Scientist: The target is a UPF0236 family transposase-like protein from Eubacteriales: MMKTMIAENGVTFKELEKNIFAWICQIGQNFTKEFLERYDQMLMKQRDKSYYRHKGLRQTTIKTVYGEVTYLRAVYEATNEDGTKRFVYLLDEMLELDNVGLISTNMAELLVSGITEMSYRECAAKVSQMTGQTI

The starting nanobody, numbered sequentially along its chain, is: QVQLVESGGGLVQAGGSLRLSCAASGSVPRPFSMGWYRQAPGKQREVVATSVSKTLILYADSVKGRFTISRDNDKNTVDLQMNNLKPEDTADYYCRASNRDDGGYRISYWGQGTQVTVSS

Structure prediction before any mutation:
Amino acid sequence: MMKTMIAENGVTFKELEKNIFAWICQIGQNFTKEFLERYDQMLMKQRDKSYYRHKGLRQTTIKTVYGEVTYLRAVYEATNEDGTKRFVYLLDEMLELDNVGLISTNMAELLVSGITEMSYRECAAKVSQMTGQTI
Amino acid sequence: QVQLVESGGGLVQAGGSLRLSCAASGSVPRPFSMGWYRQAPGKQREVVATSVSKTLILYADSVKGRFTISRDNDKNTVDLQMNNLKPEDTADYYCRASNRDDGGYRISYWGQGTQVTVSS
Repeated sequence: MMKTMIAENGVTFKELEKNIFAWICQIGQNFTKEFLERYDQMLMKQRDKSYYRHKGLRQTTIKTVYGEVTYLRAVYEATNEDGTKRFVYLLDEMLELDNVGLISTNMAELLVSGITEMSYRECAAKVSQMTGQTI
Repeated sequence: QVQLVESGGGLVQAGGSLRLSCAASGSVPRPFSMGWYRQAPGKQREVVATSVSKTLILYADSVKGRFTISRDNDKNTVDLQMNNLKPEDTADYYCRASNRDDGGYRISYWGQGTQVTVSS
């Protein structure tokens, strides 16, 4: 990271800021992946094992305000009272994710706010507020 | 059709307790998630507590240690024991149950709400 910012043809502040922002976003993506996968492992251990049968890991991607995060999570089989079977991702239930597009709540709110006419300052304030919401 | 009926709201002094109850009726598969949300006037609805199973429970930070969610999967009921209530807990409280359709999209069912008012 620092090597990229310094080593080639000098650096402008615009280039420095852009590179620092990209680096911060990458850290956010990596941390989010690690958090989600660790949380999923905790859910696997704590689940009602008599009802949720583990059926392996499945890859998915969520779009966040700091980029896309690709991670593995477990899928489970549950048997209904009538004997039919349903499949569920316990991580998705705990995070209350909708299946469509796998967009984080903060990203979805940012997109909706982008439809309304708002100043740059208002947009920056909304992005900051989104980081305080539960995911 | 699923119908959710909340009960147990009311007026209580700060430091007091209330127990909210919610029953889901209808012939649908057991909900994956049941829980409680609240909305104060002029505020967005927020999660209070969610139970994905008897063992997978999430609480809002503001209620941890004071509120306890419990779920009965045979009766499709979810209760919220609220202890050490504070004026900032004043809100309409809504029961929610959710499942997934065949396409994996979340389907949520909401109750009509029960008012909780905590006086100082």

None of these binders has been made or tested; all structures and outcomes are computed.

Tell me whether valine in place of the binder's Leu56 affects binding.

Colleague: It seems to: predicted binding weakens. This CDR2 leucine nestles among the target's Leu43, Gln46, Arg47, Leu90 and Met94. The mutant has no reliable pose, but valine is probably too short to fill that pocket.

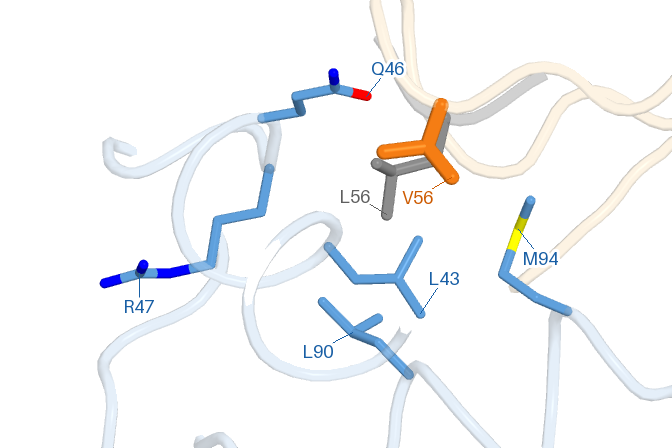
Valine (orange) in place of Leu56 (gray), overlaid on the earlier pose, with target Leu43, Leu90 and Met94 (blue). Only one of the repeated predictions is pictured each time, with dashes for its possible hydrogen bonds; the text counts only contacts that most of the models share.

Scientist: Does tyrosine in place of Ser53, with valine in place of Leu56, render the binder less effective?

Colleague: Yes, far less, by prediction. Ser53 in CDR2 only grazes target Asp48 and Tyr52. Tyrosine seems to compound valine's harm, perhaps by crowding, though the mutant cannot be placed with confidence.

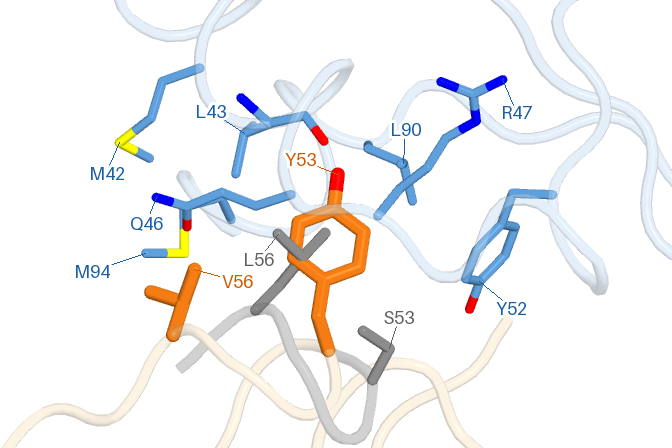
Tyrosine in place of Ser53 and valine in place of Leu56, with target Leu43, Tyr52 and Met94.

Scientist: Characterise the effect of leucine in place of Ser53 with aspartate in place of Arg96.

Colleague: Very unfavourable: predicted binding suffers greatly, and no clear pose emerges. Arg96 in CDR3 forms a salt bridge with target Glu96, which aspartate would repel. Leucine's share of the loss is unclear.

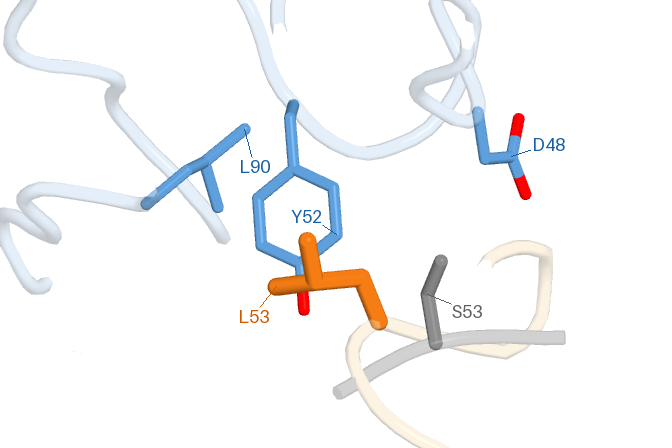
Leucine in place of Ser53, with target Asp48, Tyr52 and Leu90.

Scientist: Tell me whether tyrosine in place of Arg30, in CDR1, affects binding.

Colleague: It seems to: modelled binding weakens. The backbone hydrogen bond to target Arg86 survives, but arginine's packing against target Tyr51 goes, which may explain the loss. Several CDR3 contacts also rearrange.

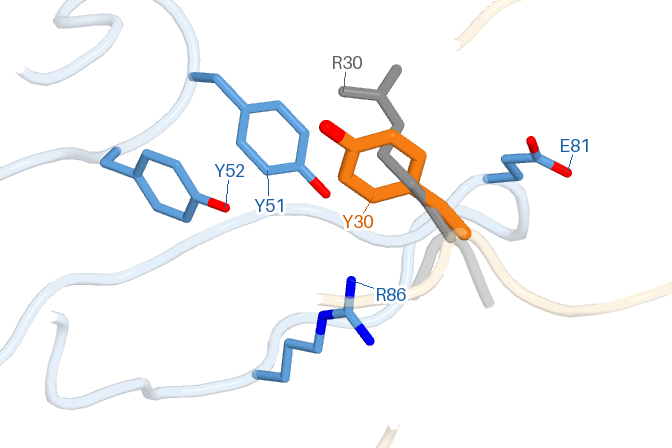
Tyrosine in place of Arg30, with target Tyr51 and Arg86.

Scientist: Do glutamate in place of Phe32 and leucine in place of Ile57 make the binder less effective?

Colleague: No, it is predicted to be more effective, and this mutant becomes the incumbent. Phe32 in CDR1 lies against target Arg86, Val88 and Glu93. Glutamate still packs against the last two, while forming a salt bridge with Arg86 and a hydrogen bond to target Tyr52. Elsewhere, the binder's Arg100 gains packing against Glu93, while its Arg30, Asn99 and Gly103 lose hydrogen bonds. Position 57 in CDR2 only brushes target Met94 either way, but neither swap can be credited separately.

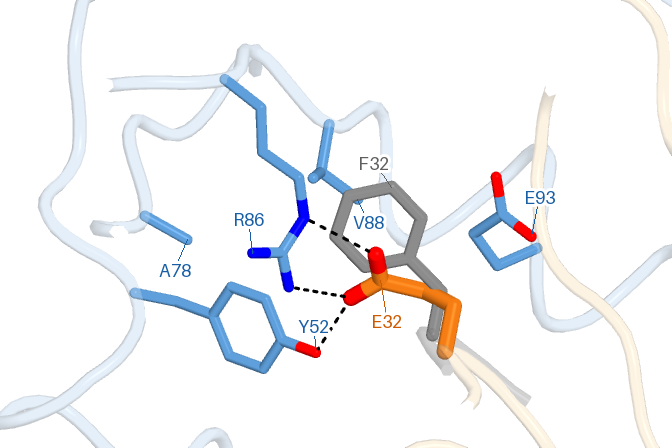
Glutamate in place of Phe32, with target Tyr52, Arg86, Val88 and Glu93.

Scientist: Characterise the effect of aspartate in place of Arg96 on its own.

Colleague: Very unfavourable: predicted binding falls far below the incumbent's. There is no dependable pose, but the likely cause is charge reversal, which turns a salt bridge with target Glu96 into repulsion between two acids.

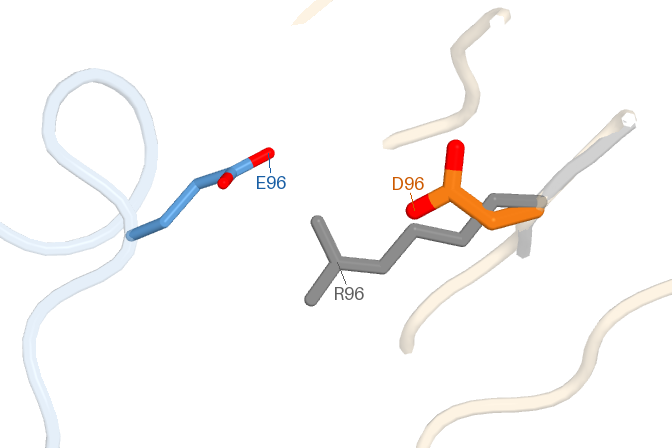
Aspartate in place of Arg96, overlaid on the earlier pose, with target Glu96.

Scientist: Tell me whether isoleucine in place of Val52, with leucine in place of Thr55, affects binding.

Colleague: It seems to: computed binding weakens sharply. Both sit in CDR2. Isoleucine keeps valine's packing against target Glu93 and Met94, but leucine has no hydroxyl to reproduce threonine's hydrogen bonds to the target backbone at Gln46 and Asp48. The binder's Leu56 also loses its packing against Met94. Either swap could contribute.

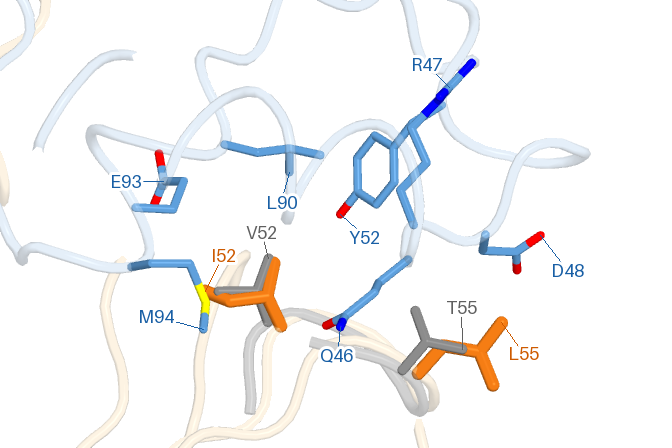
Isoleucine in place of Val52 and leucine in place of Thr55, with target Gln46, Asp48, Glu93 and Met94.

Scientist: Do phenylalanine in place of Leu56 and proline in place of Arg106 render the binder less effective?

Colleague: Yes, much less in the prediction, which settles on no pose. Phenylalanine may overfill leucine's pocket. Arg106 in CDR3 rests against target Glu96 and hydrogen-bonds to its backbone; proline lacks that reach and could bend the loop. The two effects cannot be separated.

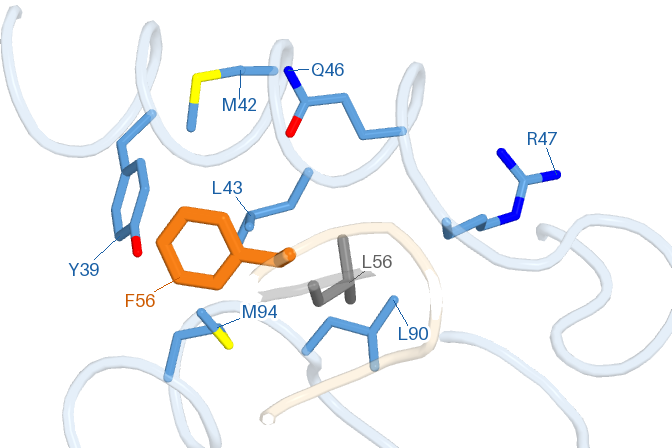
Phenylalanine in place of Leu56, overlaid on the earlier pose, with target Leu43, Leu90 and Met94.

Scientist: Characterise the effect of isoleucine in place of Arg30 with glutamate in place of Thr55.

Colleague: Strongly unfavourable: expected binding suffers badly, and the pose is uncertain. Isoleucine may forfeit the packing against target Tyr51. Glutamate would replace threonine's hydrogen-bond donor with a negative charge beside target Asp48.

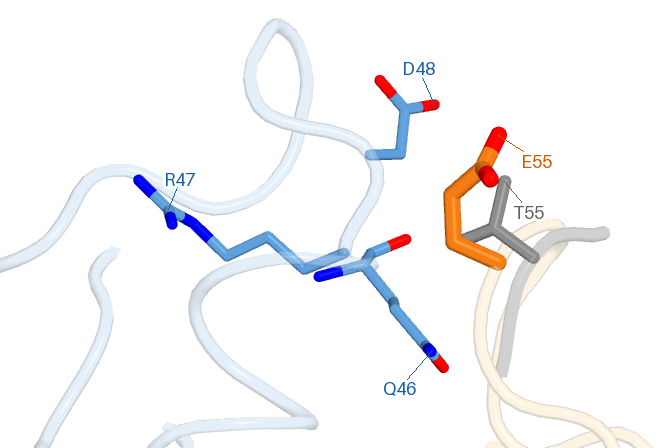
Glutamate in place of Thr55, overlaid on the earlier pose, with target Gln46, Arg47 and Asp48.

Scientist: Tell me whether alanine in place of Leu56, with leucine in place of Arg100, affects binding.

Colleague: It seems to: predicted binding drops steeply. Alanine makes no lasting contact in the pocket Leu56 fills. In CDR3, Arg100 has a salt bridge with target Glu93 and hydrogen bonds to the target's Asn99 and Leu97 backbone; leucine offers only packing against target Asp98 and Asn99. New contacts from the binder's Ser53 and Arg106 apparently do not compensate.

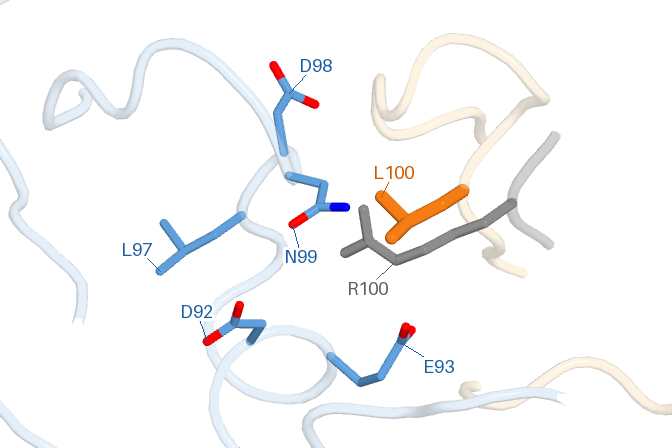
Leucine in place of Arg100, with target Glu93, Leu97, Asp98 and Asn99.

Scientist: Do serine in place of Leu58 and alanine in place of Arg100 make the binder less effective?

Colleague: Yes, less effective, as modelled. Leu58 in CDR2 only skims target Tyr39 and Met94, and serine still skims Met94. Alanine gives up arginine's salt bridge, packing and hydrogen bonds for a faint touch on target Phe87. That loss plausibly matters, though the swaps come together. The binder's Ser33 and Thr50 gain hydrogen bonds, while Thr55 loses its bond to target Asp48.

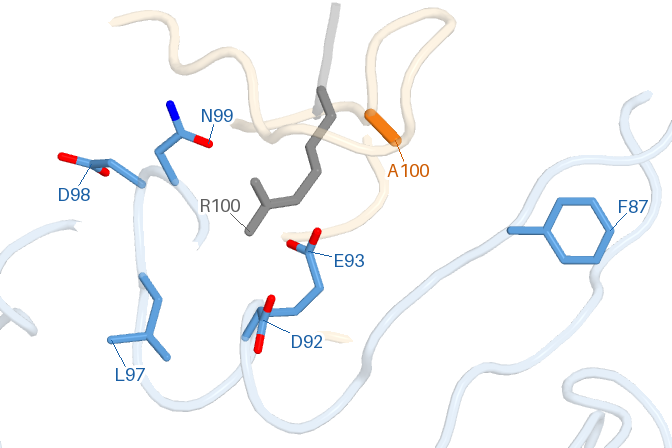
Alanine in place of Arg100, with target Phe87, Glu93, Leu97 and Asn99.

Scientist: Characterise the effect of aspartate in place of Leu56.

Colleague: Very unfavourable: computed binding suffers heavily, with no trustworthy pose. Burying a charge among target Leu43, Leu90 and Met94 probably strips it of water while sacrificing leucine's hydrophobic packing.

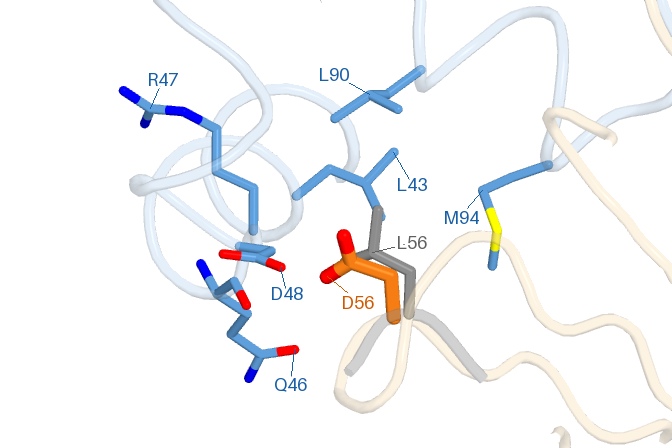
Aspartate in place of Leu56, with target Leu43, Leu90 and Met94.

Scientist: Tell me whether leucine in place of Glu32 affects binding.

Colleague: It doesn't appear to: predicted binding is about the same, so the incumbent stays. Leucine loses the salt bridge and hydrogen bond but packs against target Arg86, Val88 and Glu93, while the binder's Pro29 and Arg30 gain contacts nearby. Packing can apparently stand in for the polar bonds here.

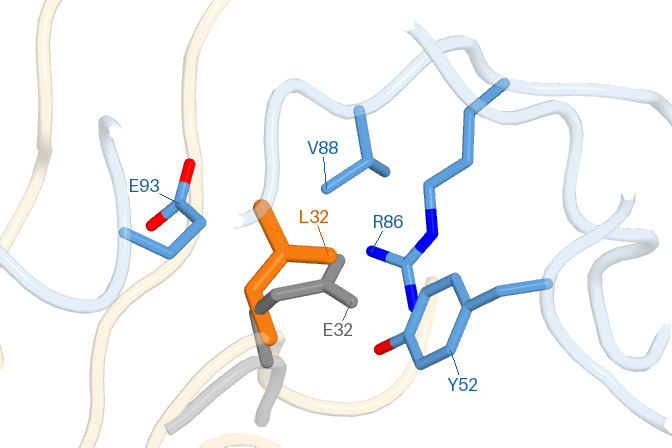
Leucine in place of Glu32, with target Tyr52, Arg86, Val88 and Glu93.

Scientist: Do glycine in place of Glu32 and phenylalanine in place of Tyr105 render the binder less effective?

Colleague: Yes, it is expected to be far less effective. Glycine keeps neither glutamate's polar bonds nor its packing. In CDR3, Tyr105 only grazes target Asn99 and Val100, whereas phenylalanine packs against target Asp98 and Val100. The gap at position 32 is a plausible cause, but this pair cannot establish that.

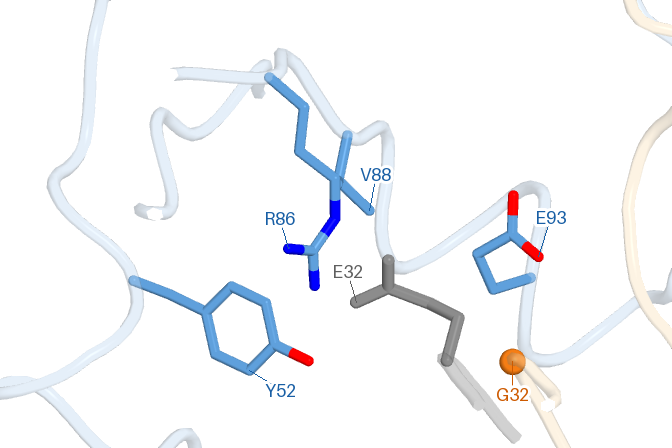
Glycine in place of Glu32, with target Tyr52, Arg86, Val88 and Glu93.

Scientist: Characterise the effect of glycine in place of Ser53.

Colleague: Favourable: predicted binding improves, making this the incumbent. Serine lightly touches target Asp48 and Tyr52, and glycine only Tyr52, so the contacts do not explain the gain. Glycine may let CDR2 adopt a less strained shape.

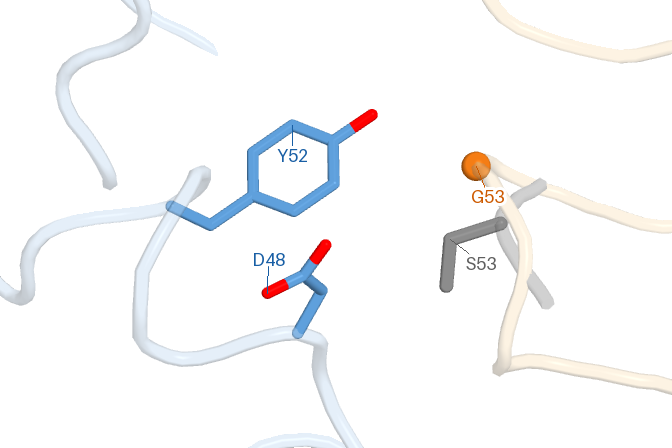
Glycine in place of Ser53, with target Asp48 and Tyr52.

Scientist: Tell me whether arginine in place of Glu32 affects binding.

Colleague: It seems to: modelled binding weakens greatly, and no convincing pose remains. Where glutamate pairs with target Arg86, a longer, positive side chain probably brings repulsion and crowding.

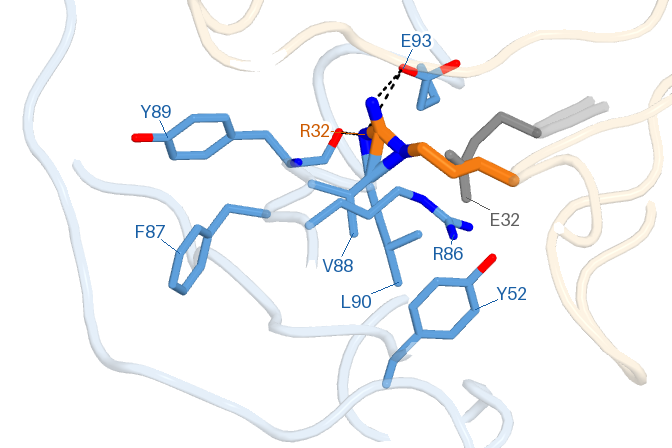
Arginine in place of Glu32, with target Tyr52, Arg86, Val88 and Glu93.

Scientist: Do tryptophan in place of Arg30 and glutamine in place of Tyr105 make the binder less effective?

Colleague: No; about equally effective by prediction, and the incumbent stays. Tryptophan trades packing against target Tyr51 for glancing contacts there and at Asn80, Glu81 and Arg86. Glutamine hydrogen-bonds to target Asn99, which tyrosine hardly reaches. A loss and a gain may cancel.

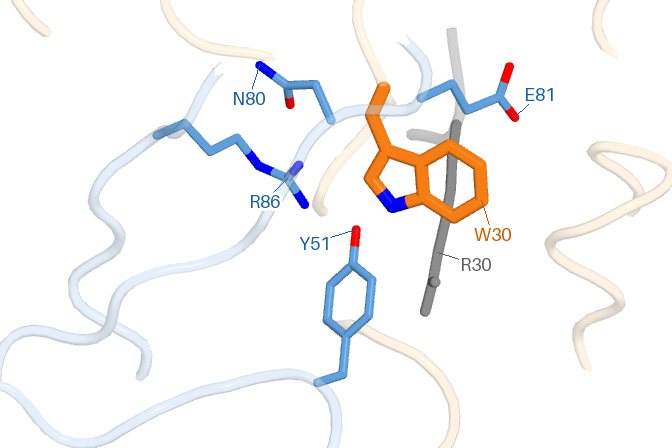
Tryptophan in place of Arg30, with target Tyr51, Asn80, Glu81 and Arg86.

Scientist: Characterise the effect of leucine in place of both Gly53 and Gly103.

Colleague: Very unfavourable: predicted binding suffers greatly. Leu53 gains packing against target Tyr51 and Tyr52, but Leu103 in CDR3 loses the incumbent's backbone hydrogen bond to target Asn99. The binder's Arg30, Thr55 and Arg106 also lose contacts, though others appear. Replacing either flexible glycine may distort its loop.

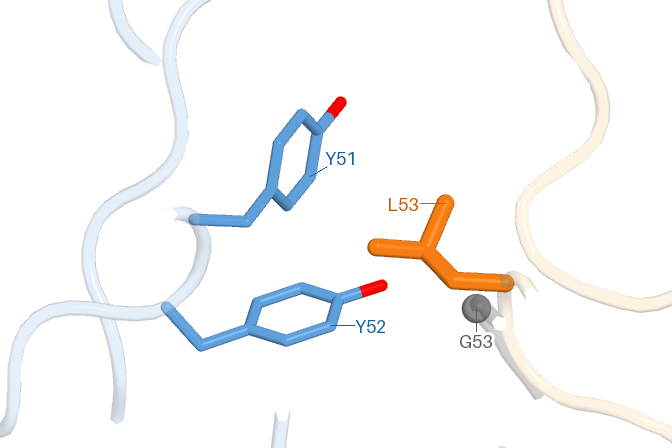
Leucine in place of Gly53, with target Tyr51 and Tyr52.

Scientist: Which design is best overall?

Colleague: The incumbent, with glutamate in place of Phe32, glycine in place of Ser53 and leucine in place of Ile57. It is predicted to bind far better than the starting design, with moderate confidence in the modelled interface.

Its sequence is: QVQLVESGGGLVQAGGSLRLSCAASGSVPRPESMGWYRQAPGKQREVVATSVGKTLLLYADSVKGRFTISRDNDKNTVDLQMNNLKPEDTADYYCRASNRDDGGYRISYWGQGTQVTVSS

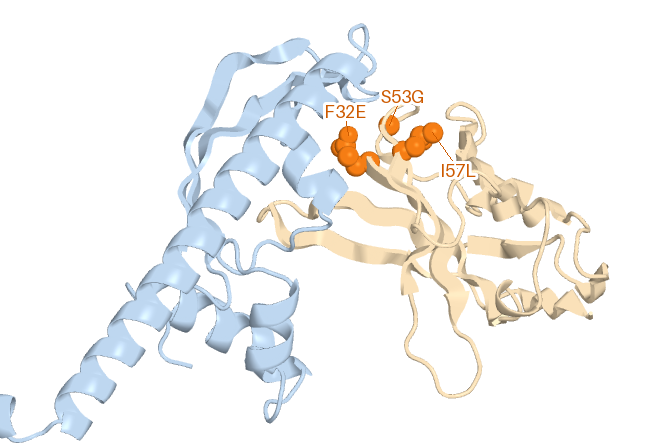
The final complex, with the target pale blue, the binder pale orange and the side chains that differ from the start as orange spheres.

Scientist: What does this target want from a binder?

Colleague: In CDR2, the predictions favour leucine at 56 for the target's Leu43, Leu90 and Met94 pocket, Val52 packing alongside, Thr55's hydroxyl for the target backbone, and glycine at 53. In CDR1, they favour glutamate or leucine at 32, against target Arg86, Val88 and Glu93, and arginine over tyrosine at 30. In CDR3, they favour arginines at 96, 100 and 106, facing the target's acidic Glu93, Glu96 and Asp98.

Single swaps argue against valine or aspartate at binder position 56, aspartate at 96 and arginine at 32. Paired swaps caution, less firmly, against bulk at 53, 56 or 103, glycine at 32, and giving up Thr55, Arg100 or Arg106.